The target was a bacterial acylphosphatase, with this sequence: MREPIRRRYFAKGSVQGVGYRIFALRAAEMLSVKGWVRNLPDGRTVEVVGEADNHTLRAFEGQLRVGPDGALVQILERVDPDEDELLSGFEIRP

The starting binder was a nanobody of 114 residues: DVQLQESGGGLVQAGGSLRLSCAASGSISRFVAMGWWRQAPGKEREFVARIIYGESTLLADSVKGRFTISIDSAENTLALQMNRLKPEDTAVYYCFAFSPRIYWGQGTQVTVSS

Here is the predicted structure of the unmutated complex.
Amino acid sequence: MREPIRRRYFAKGSVQGVGYRIFALRAAEMLSVKGWVRNLPDGRTVEVVGEADNHTLRAFEGQLRVGPDGALVQILERVDPDEDELLSGFEIRP
Amino acid sequence: DVQLQESGGGLVQAGGSLRLSCAASGSISRFVAMGWWRQAPGKEREFVARIIYGESTLLADSVKGRFTISIDSAENTLALQMNRLKPEDTAVYYCFAFSPRIYWGQGTQVTVSS
């Protein structure tokens, strides 16, 4: 059994209003990633938290860099996650 | 266009084994992940197992230690080896592939008699 790790990302570019959050949700469901995704108020950033084993997160991160058709992901920045938050599934947040 | 076809389902006594196969049109190396979900009568579809190109496998807790997921690159197939089968494993088993588009097979019935 591999220990899960948690990563937090900011996807920046033309990533809002293009189906990015649903894309992330689908990828998380198929890969079994816990976490969440939300649009930031700046209109050009999507915040994503993922928790899974390292290999699974590498695959998930690969999807986040591509995004759906119509998205332009210019940067995918990794930042420190909130380690205290309990995650039970993957959801879209306000 | 991707087509997935499951085979290997059937009727087996509790404690027995079955091996499911999923053949894909085109190379399976193009997928991010492949795996299996199942649906028992009157229940929602539930995750069984998935594999990320020989790097990572994940099995549901209910099948861990009894089922094994693998890829046969030479045959271009995904396999699910199911051992020590229980009546609770009775379901239609669906192969999936993720690319990020999601492809589903038509399903294969597995019935485990007590």

Residues are numbered sequentially along each chain, not by an antibody scheme. All structures, and all judgments of whether binding rose, fell or held steady, were computed rather than measured.

The site was a largely helical face of the target. In the starting model, the binder's CDR3 residues Phe96, Phe98 and Ile102 and its framework residue Trp104 gathered around target Met30, while binder Pro100 lay against target Phe23. CDR2 covered a more polar stretch, including target Asp53, His55 and Thr56. Each mutant was built from the running best, initially the starting design, and compared with it.

## Mutant 1: A33V

Set against the running best, the A33V variant was predicted to be far inferior in binding. Binder Ala33, in CDR1, had only grazed target Leu31, and with valine there the complex could not be modelled with confidence. Valine branches close to the backbone, so the likely inference is that the position had little spare room.

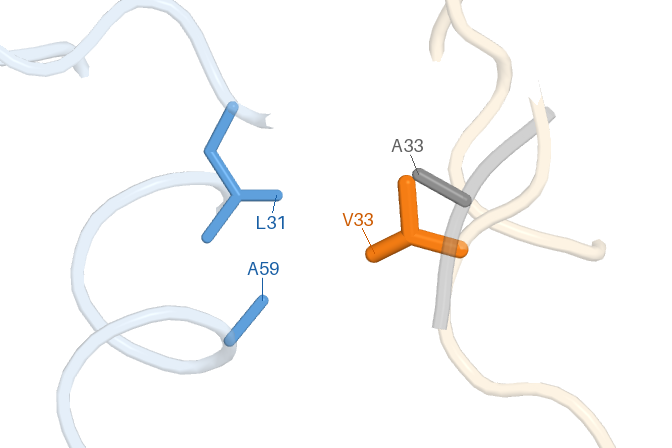
A33V is shown near target Leu31 and Ala59, with the old side chain in gray, the new one in orange and target residues in blue. The close-ups each come from a single predicted structure, whose polar contacts are dashed; only those that persist from model to model count as bonds in the text.

## Mutant 2: R50K+F98I+P100E+I102V

R50K+F98I+P100E+I102V greatly weakened predicted binding and left no reliable model of the complex. In CDR2, binder Arg50 had hydrogen-bonded to target Thr56 and the backbone of target Leu31. In CDR3, Phe98 had rested on target Ala27, Met30, Leu31 and Gln63, Pro100 on target Phe23, and Ile102 on target Arg26 and Met30. Because polar and nonpolar contacts were altered together, no single substitution could be blamed.

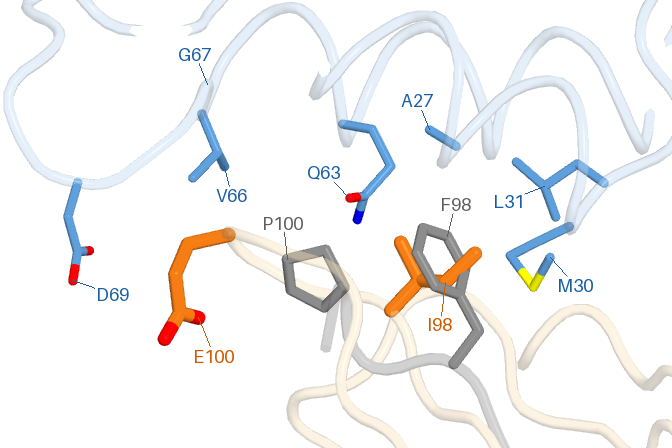
F98I and P100E are shown with target residues including Met30, Leu31, Gln63 and Asp69.

## Mutant 3: E55R+S56R+F96L+P100V

Predicted binding after E55R+S56R+F96L+P100V was much weaker, and the binder's placement became uncertain. Binder Glu55 and Ser56, in CDR2, had hydrogen-bonded to target His55 and Asp53, respectively, while Phe96 and Pro100 had covered target Met30 and Phe23. Adjacent arginines may have brought too much bulk and positive charge near target Arg2 and Arg58, although the CDR3 substitutions could equally have been responsible.

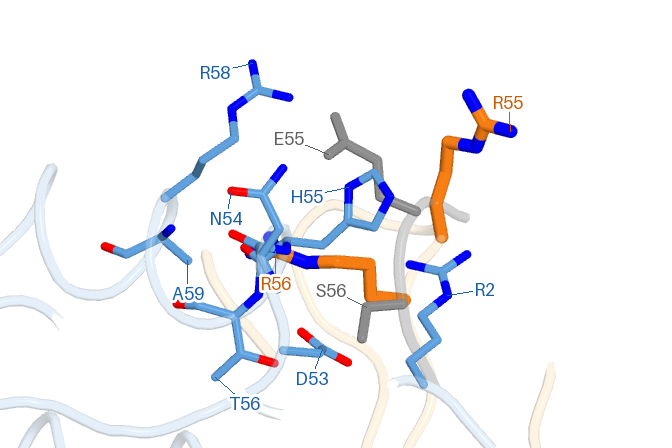
S56R and E55R are laid onto the earlier design's pose, near target Arg2, Asp53, His55 and Arg58.

## Mutant 4: S56L

With S56L, the binder was expected to bind far less tightly. The hydroxyl-bearing Ser56 had hydrogen-bonded to target Asp53, whereas the leucine variant yielded no trustworthy complex. Leucine's side chain cannot form hydrogen bonds, and it probably suited these polar surroundings poorly.

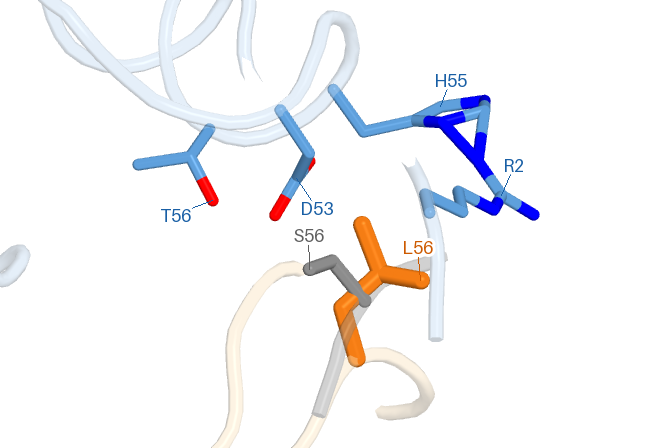
S56L is shown with target Arg2, Asp53, His55 and Thr56.

## Mutant 5: V32L+A33W+E55L+F98A

Given V32L+A33W+E55L+F98A, the binder was predicted to bind much worse, and no dependable arrangement emerged. The CDR1 residues Val32 and Ala33, which had only brushed the target around Leu31, both grew larger. Binder Glu55 gave up the carboxylate that could bond to target His55, and Phe98 gave up its ring. Crowding and lost contacts were both plausible causes, and this mutant could not separate them.

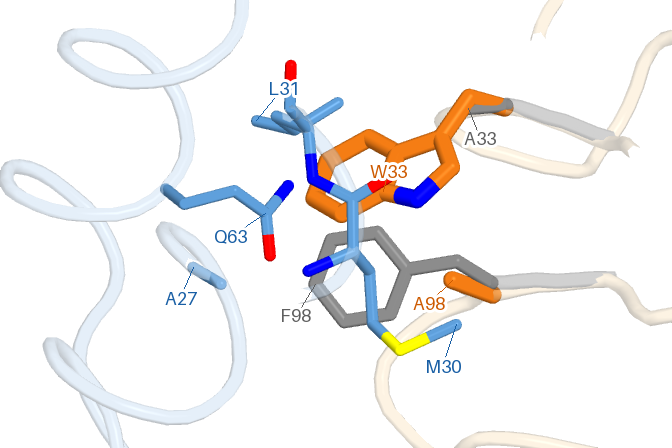
A33W and F98A are laid onto the earlier design's pose, beside target Ala27, Met30, Leu31 and Gln63.

## Mutant 6: I102V

For the binder in complex with the target, I102V was predicted to enhance affinity, and it became the running best. Valine, shorter by a methylene group, sat against target Arg26 and Met30 just as isoleucine had. Elsewhere, binder Ser56 lost its hydrogen bond to target Asp53, so the contacts did not explain the gain. The result did suggest that I102V had not been the harmful part of mutant 2.

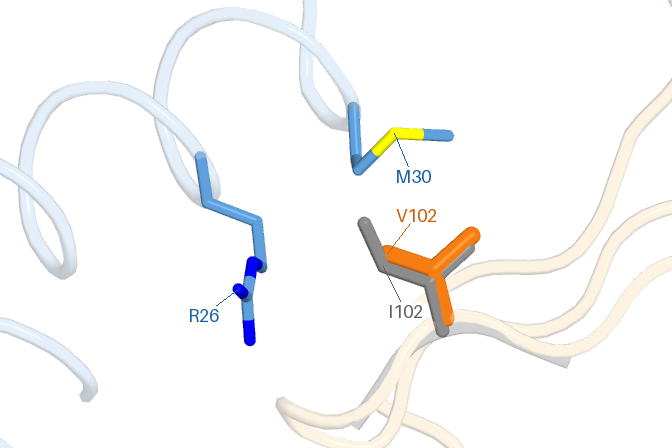
I102V is shown against target Arg26 and Met30.

## Mutant 7: S56H

Compared with the running best, the S56H variant showed superior predicted binding and was carried forward. Binder Ser56 had by now been leaning on target His55, and histidine kept that contact. The backbone of neighboring binder Thr57 gained a hydrogen bond to target Arg2, while binder Glu55 lost its bond to target His55. Histidine offers a flat packing surface while staying polar, which may explain why it fared differently from leucine.

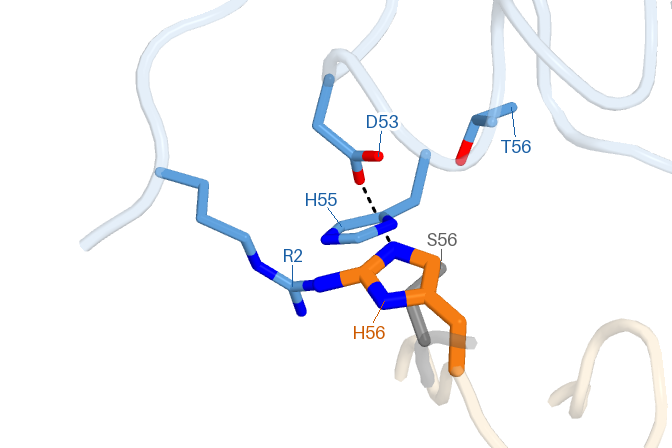
S56H is shown with target Arg2, Asp53, His55 and Thr56.

## Mutant 8: R50I

R50I sharply weakened modelled binding, leaving the binder without a well-defined position on the target. Arginine's long side chain and guanidinium group had let binder residue 50 hydrogen-bond to both target Thr56 and the backbone of target Leu31. Isoleucine has neither the reach nor the donors, so these bonds probably served as an anchor.

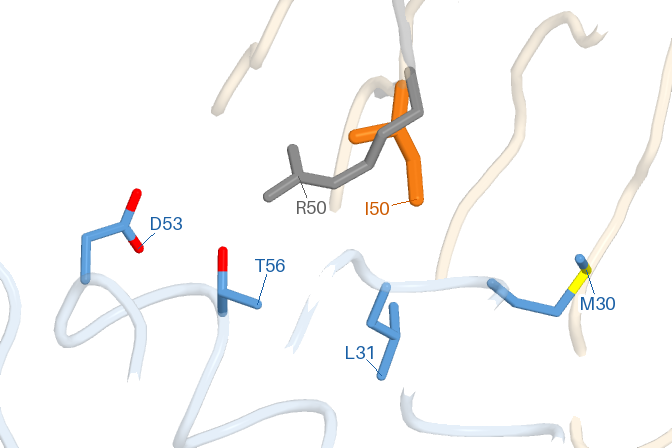
R50I is shown with target Met30, Leu31, Asp53 and Thr56.

## Mutant 9: F96V

Computed binding after F96V was much weaker. Binder Phe96 had pressed against target Met30, which the shorter valine hardly reached. The binder's framework residue Trp37 came into contact with that methionine, but the bond from binder Thr57 to target Arg2 disappeared. Aromatic rings pack well against methionine's polarizable sulfur, and Trp37 apparently could not make up for the missing one.

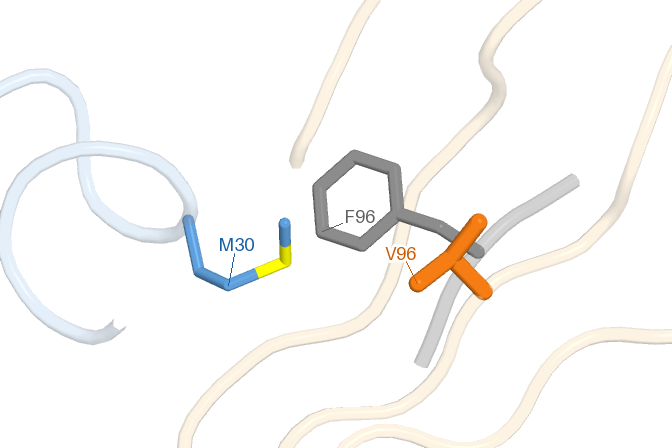
F96V is shown beside target Met30.

## Mutant 10: F98M

With F98M, the binder was expected to bind less tightly. Methionine kept the phenylalanine's contacts with target Met30, Leu31 and Gln63 but lost target Ala27. Binder Pro100 shifted from target Phe23 to Val66, and binder Thr57 lost its bond to target Arg2. New packing of binder Val32 on target Ala59 and binder Trp37 on target Met30 did not compensate. A flexible chain seemed an incomplete replacement for a broad, rigid ring.

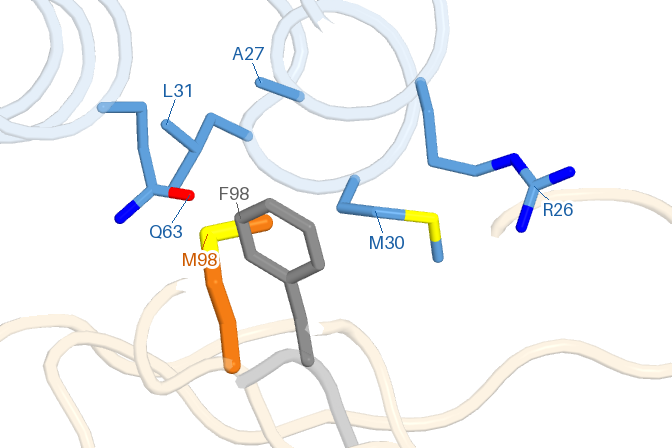
F98M is shown with target Arg26, Ala27, Met30, Leu31 and Gln63.

## Mutant 11: H56M

If given H56M, the binder was predicted to bind far worse. Methionine still lay against target His55, as histidine had, but the backbone bond from binder Thr57 to target Arg2 was lost. Together with S56L, this suggested that nonpolar packing was not enough at binder position 56 and that a polar side chain mattered.

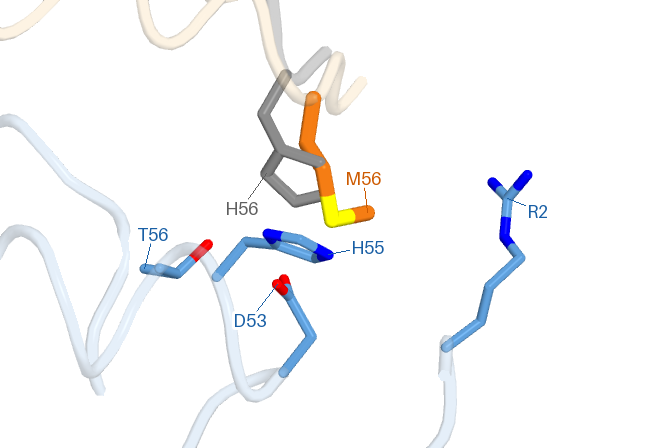
H56M is shown with target Arg2, Asp53, His55 and Thr56.

## Mutant 12: Y53G

In the modelled complex, Y53G was roughly affinity-neutral, and the running best stayed as it was. Binder Tyr53, in CDR2, had only skimmed target Ala59, and glycine made no lasting contact. Removing a whole aromatic side chain at so little cost implied that it had contributed little.

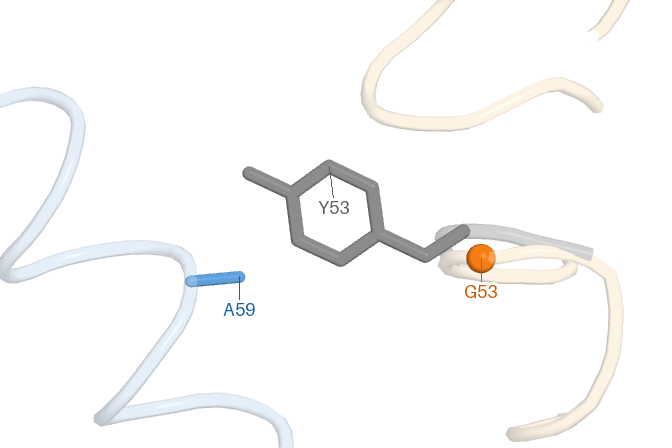
Y53G is shown near target Ala59.

## Mutant 13: F98I

Set against the running best, F98I was far inferior in predicted binding. Binder Phe98 had spanned target Ala27, Met30, Leu31 and Gln63, but isoleucine gave no credible complex. Both side chains are hydrophobic, so shape probably made the difference: short, branched isoleucine would cover this patch even less well than methionine. This substitution alone might have accounted for the result of mutant 2.

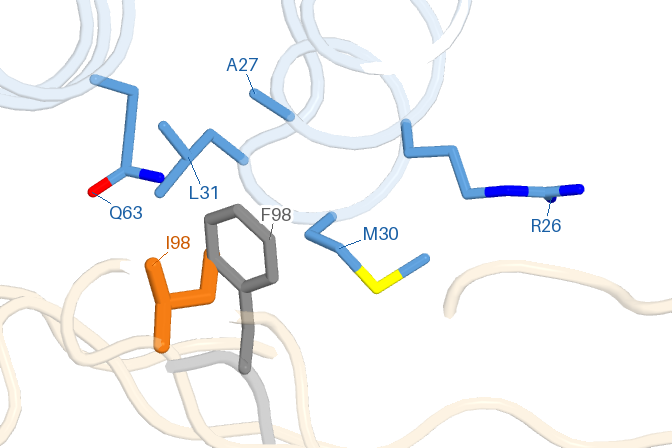
F98I is shown with target Arg26, Ala27, Met30, Leu31 and Gln63.

## Mutant 14: P100G

P100G strengthened predicted binding and became the running best. Binder Pro100 had rested on target Phe23, whereas glycine formed a backbone hydrogen bond to target Gln63. Binder Trp37 also settled against target Met30. Proline restricts the backbone and lacks an amide hydrogen, so replacing it may have freed CDR3 to make the new bond.

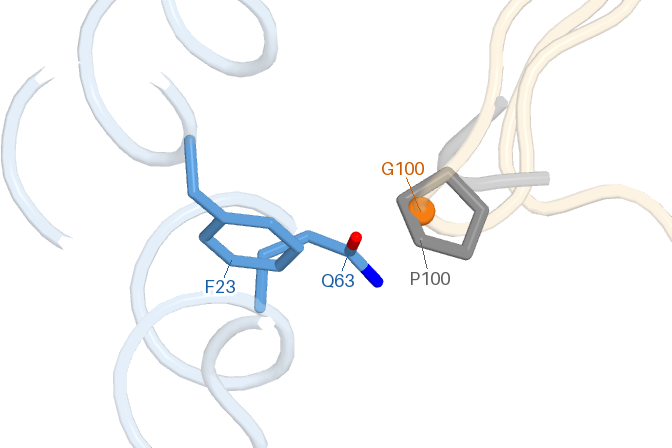
P100G is shown with target Phe23 and Gln63.

## Mutant 15: Y53G+G54L+S99N+G100I

Predicted binding after Y53G+G54L+S99N+G100I was stronger, and the whole set was carried forward. In CDR3, Ser99 had scarcely met target Gln63, but Asn99 hydrogen-bonded to it. Binder Ile100 kept glycine's backbone bond to target Gln63 and added hydrophobic packing on target Phe23 and Val66. Elsewhere, binder Arg101 formed a salt bridge with target Asp69, and binder His56 exchanged a hydrogen bond to target His55 for one to target Asp53.

In CDR2, neither Gly53 nor Leu54 touched the target consistently, and Y53G alone had made little difference earlier. The CDR3 pair was therefore the likelier source of the gain, though this mutant could not assign credit to any one substitution.

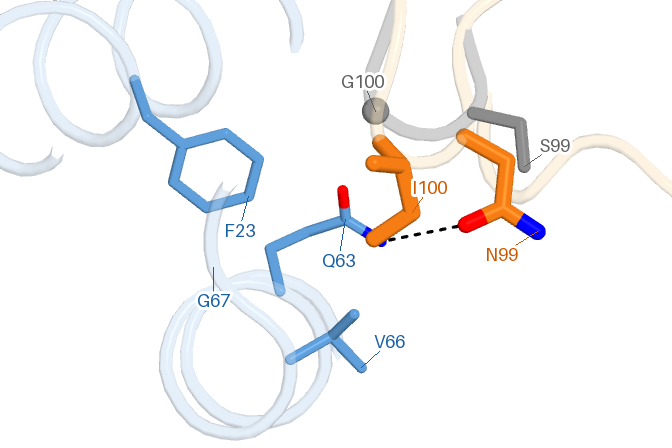
G100I and S99N are shown with target Phe23, Gln63, Val66 and Gly67.

## Mutant 16: R50W

With R50W, the binder was expected to bind much less tightly, and its orientation on the target was unresolved. Tryptophan is large and has a hydrogen-bond donor, but its rigid ring probably could not reproduce arginine's bonds to target Thr56 and the Leu31 backbone. As with R50I, the position appeared to need arginine's reach and polar tip.

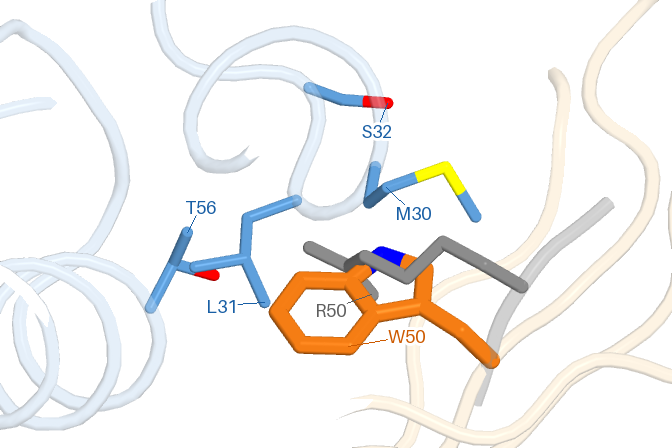
R50W is shown with target Met30, Leu31, Ser32 and Thr56.

## Mutant 17: N99K

Given N99K, the binder was predicted to bind worse. Binder Asn99 had hydrogen-bonded to target Gln63, while lysine made only glancing contact, much as serine had. Asparagine's amide seemed to have the right length and geometry to meet the glutamine, supporting a role for Asn99 in mutant 15.

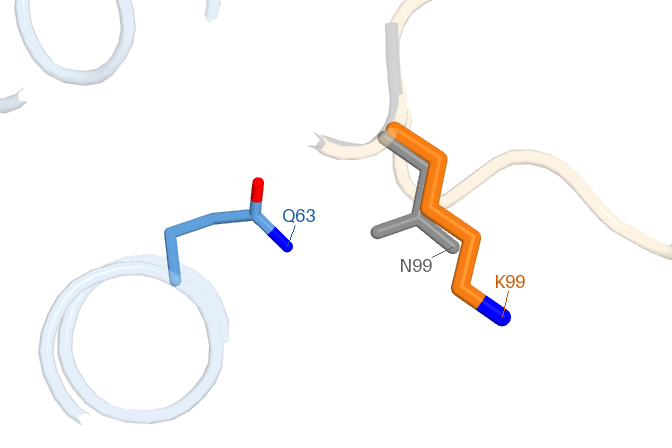
N99K is shown beside target Gln63.

## Mutant 18: I52R+L58Q+F98Y+V102I

I52R+L58Q+F98Y+V102I was predicted to reduce affinity greatly, with no convincing complex. In CDR2, Ile52 had nestled against target Leu31, Thr56 and Ala59, while Leu58 had just grazed target Ser32. Arginine at binder position 52 risked burying a charge, and tyrosine added a hydroxyl to the ring that had covered target Ala27, Met30 and Leu31. V102I also undid the earlier gain beside target Met30. The individual effects could not be untangled.

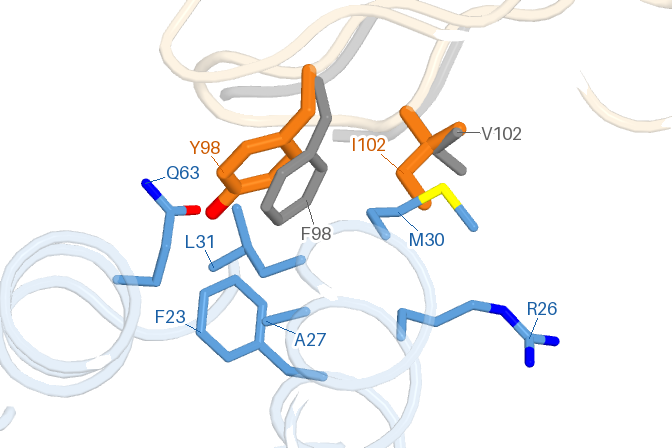
F98Y and V102I are laid onto the earlier design's pose, near target Arg26, Ala27, Met30, Leu31 and Gln63.

## Mutant 19: I52L+F98H+I100W+V102I

Compared with the running best, I52L+F98H+I100W+V102I had far inferior predicted binding and could not be placed reliably. Leucine reshaped the side chain that had met target Leu31, Thr56 and Ala59, and histidine put a polar ring at binder position 98. Tryptophan added bulk where binder Ile100 had fitted against target Phe23 and Val66, and isoleucine again replaced binder Val102 beside target Met30. Any of these might have disturbed the packing.

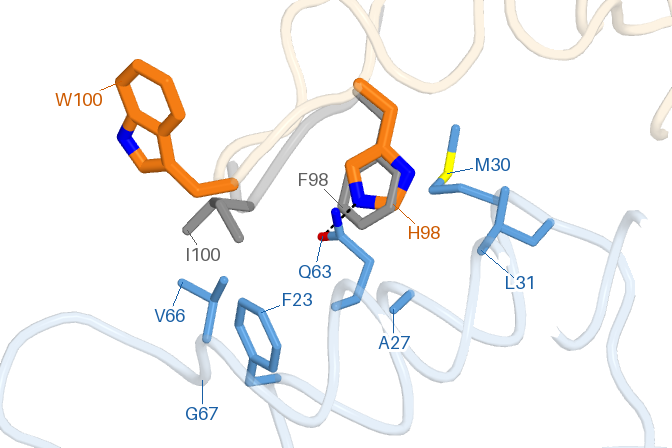
F98H and I100W are shown with target residues including Phe23, Met30, Leu31, Gln63 and Val66.

## The final design

The best design overall was mutant 15, which differed from the start by Y53G+G54L+S56H+S99N+P100I+I102V. Its interface was modelled with confidence, and its predicted binding was far better than that of the starting nanobody.

Its sequence was: DVQLQESGGGLVQAGGSLRLSCAASGSISRFVAMGWWRQAPGKEREFVARIIGLEHTLLADSVKGRFTISIDSAENTLALQMNRLKPEDTAVYYCFAFNIRVYWGQGTQVTVSS

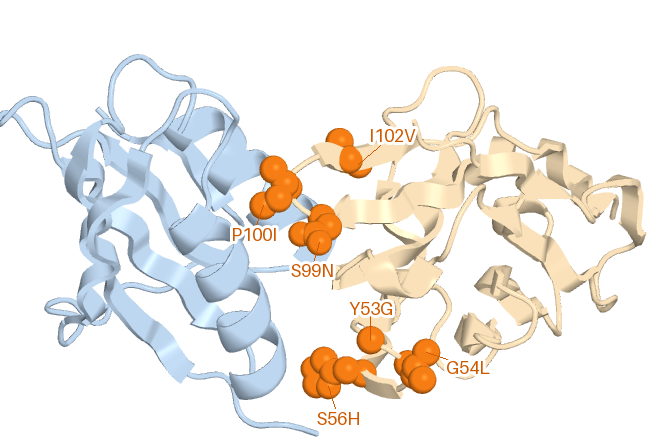
The whole final complex is shown with the target in pale blue, the binder in pale orange and the side chains that differ from the start as orange spheres.

## What the target wanted from a binder

The predictions favored a hydrophobic, largely aromatic cradle for target Met30, built from binder Trp37, Phe96, Phe98, Val102 and Trp104. Phenylalanine did best at positions 96 and 98, and valine was preferred to isoleucine at 102. Binder Ile52 and Ile100 extended the packing to target Leu31 and Ala59 on one side and Phe23 and Val66 on the other, although neither was tested by a substitution of its own.

Around this core, the predictions favored well-placed polar groups on the binder. Arg50 bonded to target Thr56 and the Leu31 backbone, and His56 to target Asp53 and Thr56. Asn99 and the backbone of residue 100 engaged target Gln63, while Arg101 paired with target Asp69. Binder positions 53 and 54 made no steady contact and appeared more permissive.

The predictions argued against hydrophobic replacements at binder positions 50 and 56, non-aromatic side chains at 96 and 98, extra bulk at 33, lysine at 99 and proline at 100.